Designing a minibinder for the hemin transport protein HemS

The starting design is a 91-residue minibinder that lays its first strand along a strand of HemS from Burkholderiales, with its second helix resting against the target alongside. All structures and outcomes described here come from a computational model and have not been checked by experiment.

Target sequence: MQPLDKSCVLDLLKDAALEKVSIMAFVGNAGMIQIHSGPVHKIAVMGPWINILDARFNLHLREDHIASAWVVKKPTVDGLVTSVELFDAKGDTIVMFFGERKPGTHELCEWRNVVERVAREGELCAA

Starting design: GRYSLEDGEALVLFEEDVEATLMVEDGKLTITLIREKEDGSTETASKTFDAEEFFEKRFPDSEDPDMDILNFLDNVADAFKEGEYEDYLNQ

Predicted structure:
Amino acid sequence: MQPLDKSCVLDLLKDAALEKVSIMAFVGNAGMIQIHSGPVHKIAVMGPWINILDARFNLHLREDHIASAWVVKKPTVDGLVTSVELFDAKGDTIVMFFGERKPGTHELCEWRNVVERVAREGELCAA
Amino acid sequence: GRYSLEDGEALVLFEEDVEATLMVEDGKLTITLIREKEDGSTETASKTFDAEEFFEKRFPDSEDPDMDILNFLDNVADAFKEGEYEDYLNQ
Repeated sequence: MQPLDKSCVLDLLKDAALEKVSIMAFVGNAGMIQIHSGPVHKIAVMGPWINILDARFNLHLREDHIASAWVVKKPTVDGLVTSVELFDAKGDTIVMFFGERKPGTHELCEWRNVVERVAREGELCAA
Repeated sequence: GRYSLEDGEALVLFEEDVEATLMVEDGKLTITLIREKEDGSTETASKTFDAEEFFEKRFPDSEDPDMDILNFLDNVADAFKEGEYEDYLNQ
């Protein structure tokens, strides 16, 4: 697991949207998991809210409730899969983002590239 | 107040190559538009309004002021991509 500065979450969504990367968002609890798949086109920030406002993709994320963010590389039968996972102060998962994929396929290279670029840029060294 | 934005806070919309910002501070409402064109050039525009007059003129009977400013900013951003944004800012 690699730490990601939580301020990079907006950059991740913006870059995925700009580069037309189709994503999956996993939200759940002990009783369910909701999965959304698709591109992101419209992102709005107001106060502590980061919002995805596509017609069929409404996600409203409290930036100030994110305690930690992580890039997770998961070995699978379909190869390495990269997720970005957000946790609250209790250590519970808020949301997990993946590139869109179906079982039996490799993850989208464009997703991996956006994640790795955002993670690298978020660790900017002193000039 | 009329909307959830506190003094000095902004609503920022990211859509395609446009970043549109609406900020309320000291009774003023400032809209800023930034677009990076395909040729690498950057187009910008900005206009400031009296915040109370802005809302009274455009949304006098608003039931959801936050949605109204979001929809307005979305329309201005779309118009900015087509070079037609001044009509929205001068209404």

Backbone hydrogen bonds join binder V12 to target V45 and binder F14 to target I43. The F14 ring also lies against target L10, K14 and I43, while binder L13 covers target K42 and A44. Binder L5, L11 and D66 gather around target M46. From the second helix, L70 touches target L53, and D74 forms a salt bridge with target K42.

Mutations are always in the binder. Each step is compared with the parent sequence, meaning the best design up to that point.

The first step combines V12P, L13Y and E16K, and predicted affinity decreases sharply. The model finds no reliable placement for the binder. Proline lacks the amide hydrogen used in strand pairing, so it may disrupt the link to target V45, although the bulkier Y13 or the reversed charge at loop position 16 could also contribute.

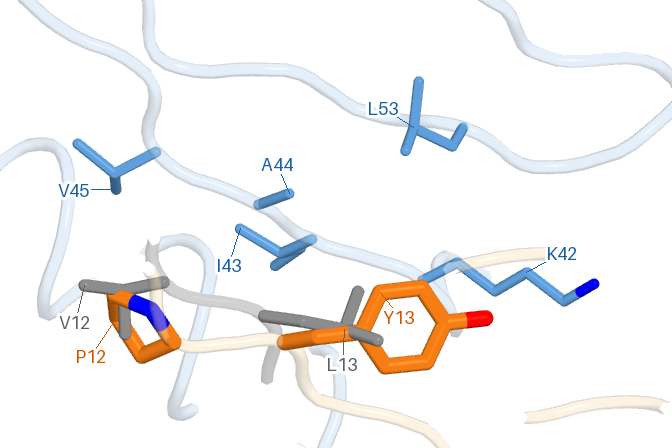
Binder V12P and L13Y near target K42, I43, A44 and V45, with old side chains in gray, new ones in orange and target residues in blue. Here and below, any dashes link polar atoms that lie close in one sampled model; the description keeps to bonds found in a majority of the models.

With L13K, F14L and D66M, the design scores far below the parent sequence. Again there is no dependable pose. Lysine at 13 would put a positive charge beside target K42, and leucine at 14 removes the ring that meets target L10, K14 and I43. Neither can be separated from the change next to target M46.

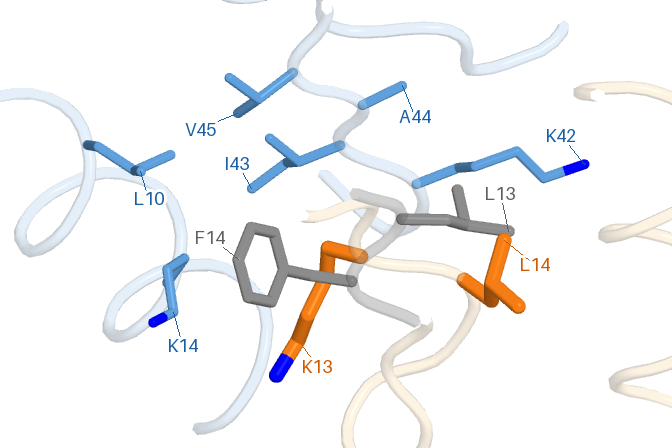
F14L and L13K, laid onto the earlier design's pose, near target L10, K14, K42 and I43.

F14Y, T32S and Y85F together increase predicted affinity, and all three are carried forward. Tyrosine keeps the packing and backbone bond of phenylalanine, adding a hydroxyl that may suit the partly polar surroundings of target K14. Positions 32 and 85, in the third strand and third helix, have no lasting contact with the target. The contacts do not reveal which mutation helps.

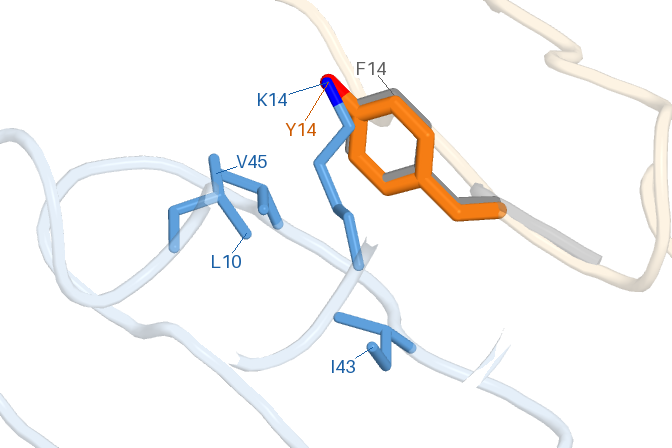
F14Y beside target L10, K14, I43 and V45.

D74S on its own scores below the parent sequence. Aspartate both rests against target K42 and pairs with its charge, whereas serine offers only a hydrogen bond. Losing the salt bridge with nothing to replace it is the likely cost.

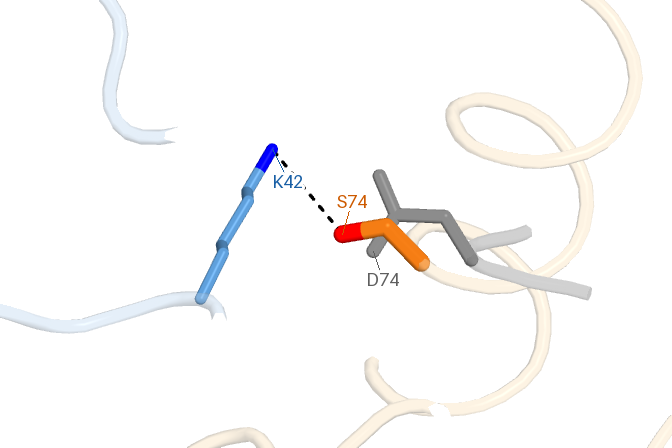
D74S beside target K42.

N71F, in the second helix, brings a large decrease in predicted affinity. Neither side chain makes steady contact with the target, so the interface offers no direct explanation. A bulky ring here might disturb the binder's own packing.

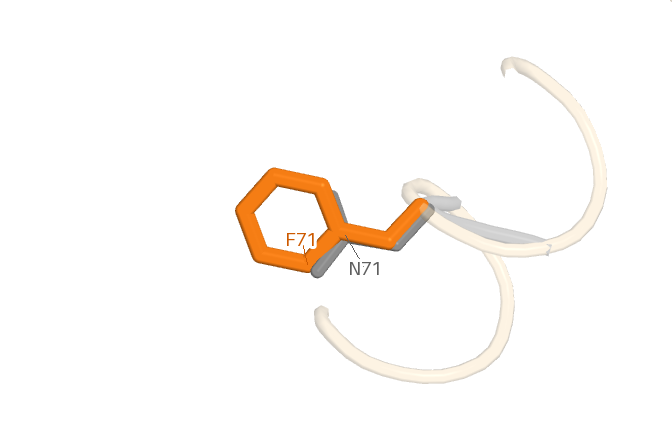
N71F, with no target residue close enough to be drawn.

Y14A scores far below the parent sequence. Alanine retains the backbone bond to target I43 and still touches target K14, but loses the packing against L10 and I43. A new salt bridge from binder E19 to target K14 does not make up for it. Strand pairing seems to need the support of a large side chain here.

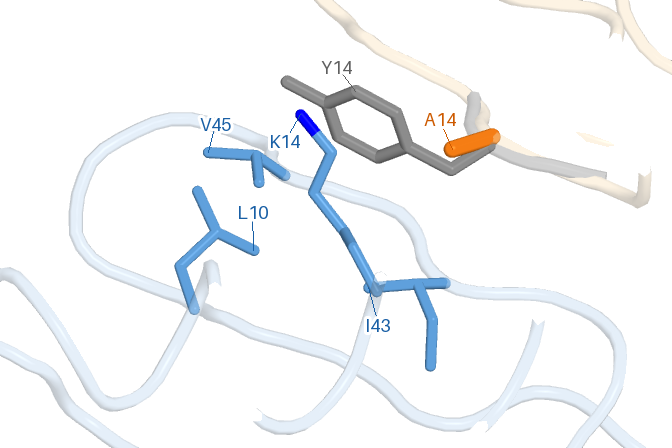
Y14A beside target L10, K14, I43 and V45.

When L11V is paired with D74S, predicted affinity increases, and both mutations enter the parent sequence. Valine still meets target M46, and serine again hydrogen bonds to target K42. Elsewhere, binder M67 reaches target H60, L70 reaches M46, and D78 takes up a salt bridge with K42. Since D74S alone was unfavorable, L11V makes the difference in this background. The smaller, strand-favoring valine may let the helix settle closer, with D78 replacing the lost charge pair.

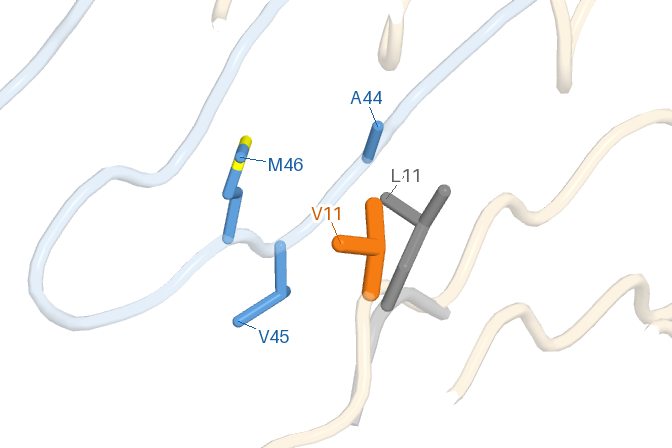
L11V beside target A44, V45 and M46.

E16P scores above the parent sequence and is kept. In the loop after the first strand, glutamate only grazes target L18, K20 and H41, while proline sits against A17, L18 and H41. Target K42 also gains packing from binder L13, a salt bridge from E15 and a hydrogen bond involving the backbone from S74. Proline probably fills a small nonpolar patch while stiffening the end of the strand.

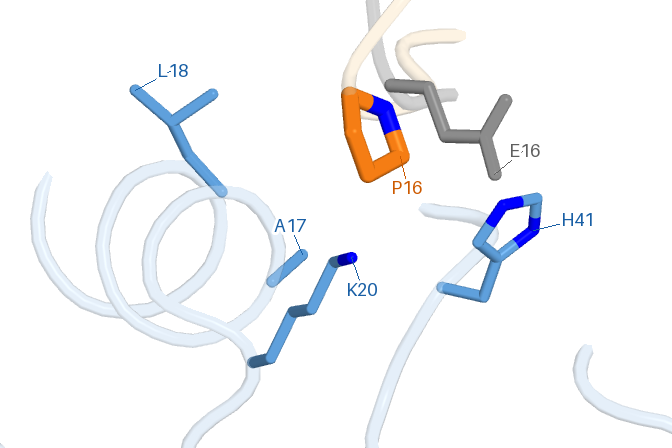
E16P among target A17, L18, K20 and H41.

Predicted affinity decreases steeply with L13A and M67W. Alanine hardly reaches target I43 and A44, where leucine covered K42 and A44. Tryptophan keeps the contact with target H60 and adds L53, but binder L70 loses its own contact with L53. The E15 salt bridge and the S74 backbone bond to target K42 also disappear. A gap at 13, crowding at 67, or both could be responsible.

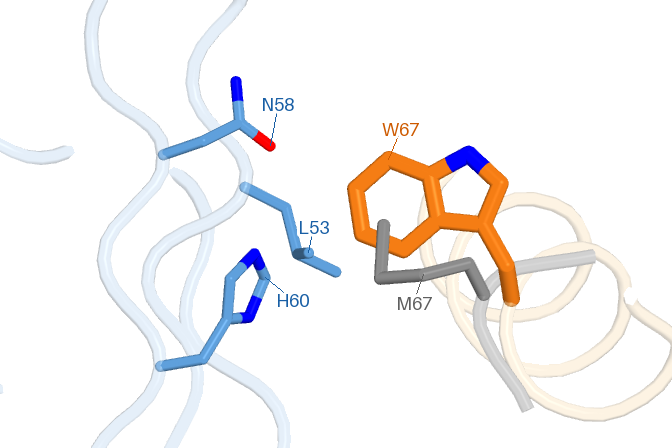
M67W beside target L53, N58 and H60.

The combination of L70F and S74N scores far below the parent sequence. No trustworthy pose emerges. Leucine had fitted against target M46 and L53, and serine had hydrogen bonded to K42. Both replacements are larger and may hold the helix away from the target.

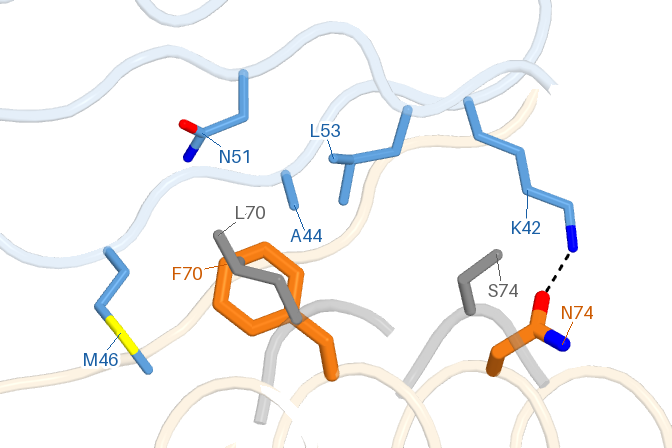
L70F and S74N near target K42, A44, M46 and L53.

V12E, P16E and E82A decrease predicted affinity. E12 preserves the backbone bond to target V45, and helix position 82 stays out of contact. Glutamate at 16 trades the packing on target A17, L18 and H41 for a salt bridge with K20, and the three K42 contacts that arrived with proline are lost. That reversal points to P16E as the likely cause.

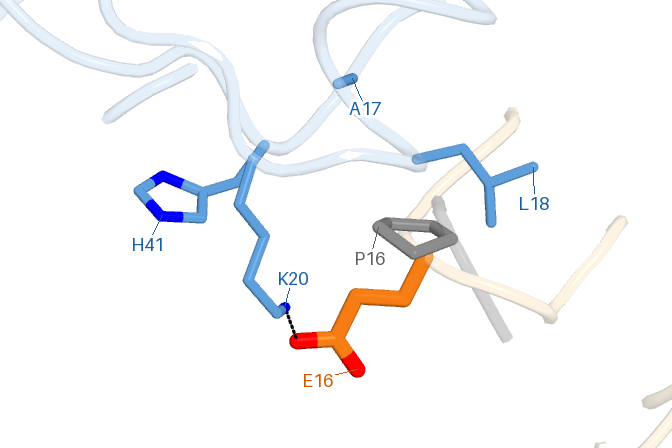
P16E among target A17, L18, K20 and H41.

V12E alone leaves predicted affinity essentially unchanged, so valine stays. The bond to target V45 runs through the backbone, which glutamate supplies equally well. This strengthens the case against P16E in the previous step.

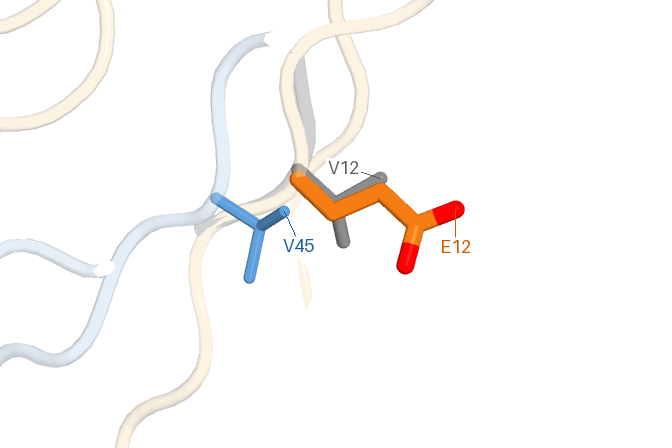
V12E beside target V45.

Y14D with D66V scores far below the parent sequence. Aspartate keeps the backbone bond to target I43 and adds a salt bridge with K14, while valine at 66 touches target M46 as aspartate did. Losing the ring is a plausible cause, as with Y14A, though a branched valine may also strain the helix.

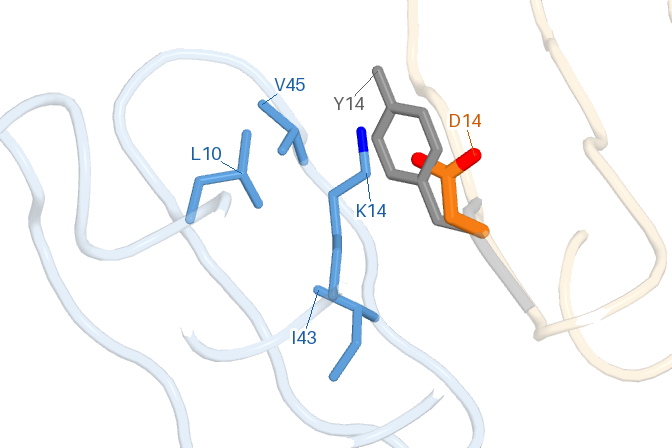
Y14D beside target L10, K14, I43 and V45.

D87E scores about level with the parent sequence and is not adopted. It lengthens an acidic side chain in the third helix, with no stable target contact before or after.

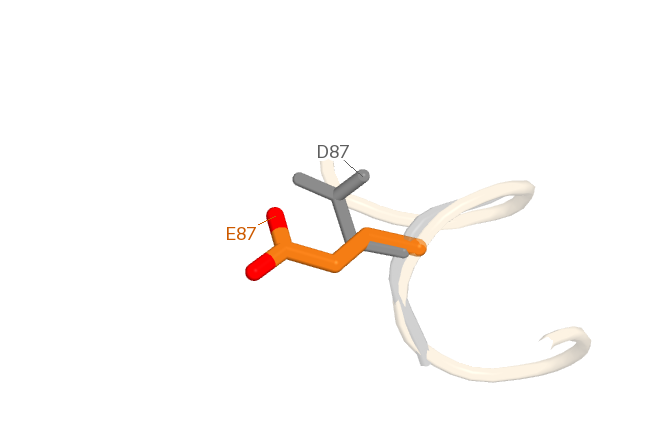
D87E, with no target residue within drawing range.

E15L and A77W produce a large decrease in predicted affinity. The model cannot place this variant with confidence. Leucine gives up the charge of a glutamate that lay against target H41 and paired with K42. Tryptophan adds considerable bulk at a second-helix position that had no steady target contact. Either could unsettle the complex.

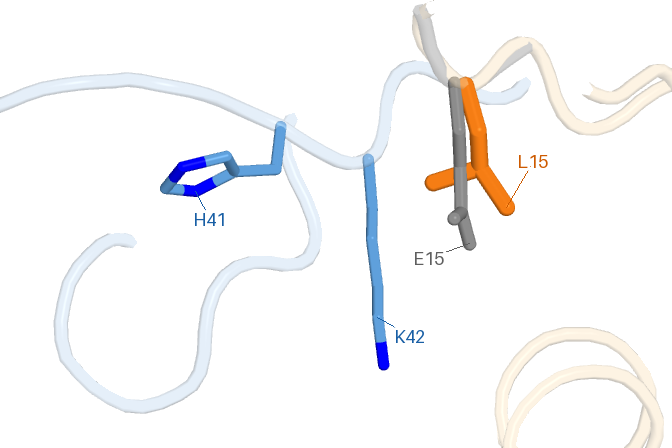
E15L beside target H41 and K42.

V12E, V18L and E82A make no clear difference to predicted affinity, and the parent sequence stands. The backbone bond to target V45 persists, and neither position 18 in the second strand nor position 82 engages the target.

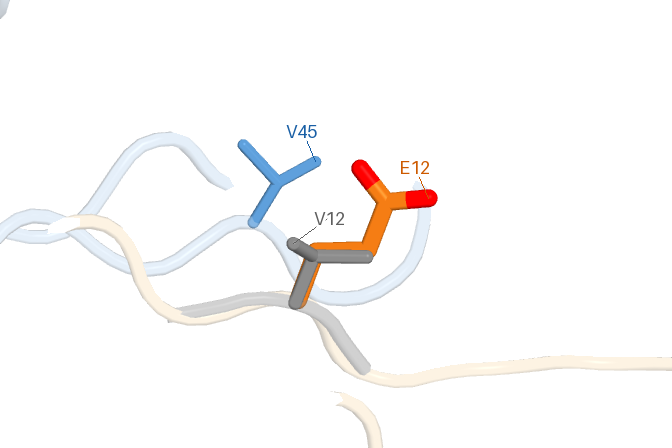
V12E next to target V45.

The best design overall is the one reached with E16P. It carries L11V, F14Y, E16P, T32S, D74S and Y85F, scores far above the starting design, and has a confidently predicted interface.

Final design: GRYSLEDGEAVVLYEPDVEATLMVEDGKLTISLIREKEDGSTETASKTFDAEEFFEKRFPDSEDPDMDILNFLSNVADAFKEGEFEDYLNQ

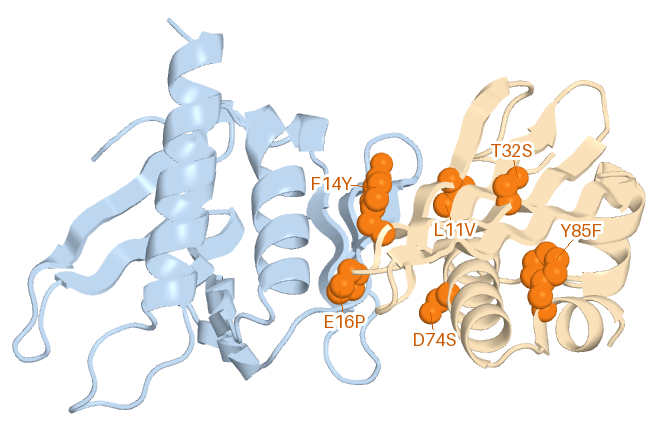
The whole final complex, with the target in pale blue, the binder in pale orange and side chains that differ from the start as orange spheres.

Against HemS, the predictions favor a strand that pairs with target V45 and I43 through binder positions 12 and 14. Position 12 accepts valine or glutamate. Position 14 appears to need an aromatic ring by target K14, and position 13 a leucine-sized nonpolar group over target K42 and A44. Proline at 16 suits the patch formed by target A17, L18 and H41.

The favored design surrounds target M46 with binder V11, D66, I69 and L70, with L70 also reaching target L53 and M67 reaching H60. Target K42 is best served by acidic and small polar partners, here E15, D78 and S74, the serine being favorable in company with V11. Binder K81 leaves a like charge near K42, and no step tests changing it.

The predictions argue against shrinking position 14, putting glutamate back at 16, or removing an acidic partner of target K42 without a replacement. They also disfavor phenylalanine at 71. Proline within the paired strand, lysine or alanine at 13, and bulky rings at 67, 70 or 77 are suspect as well, although each appears only alongside other mutations.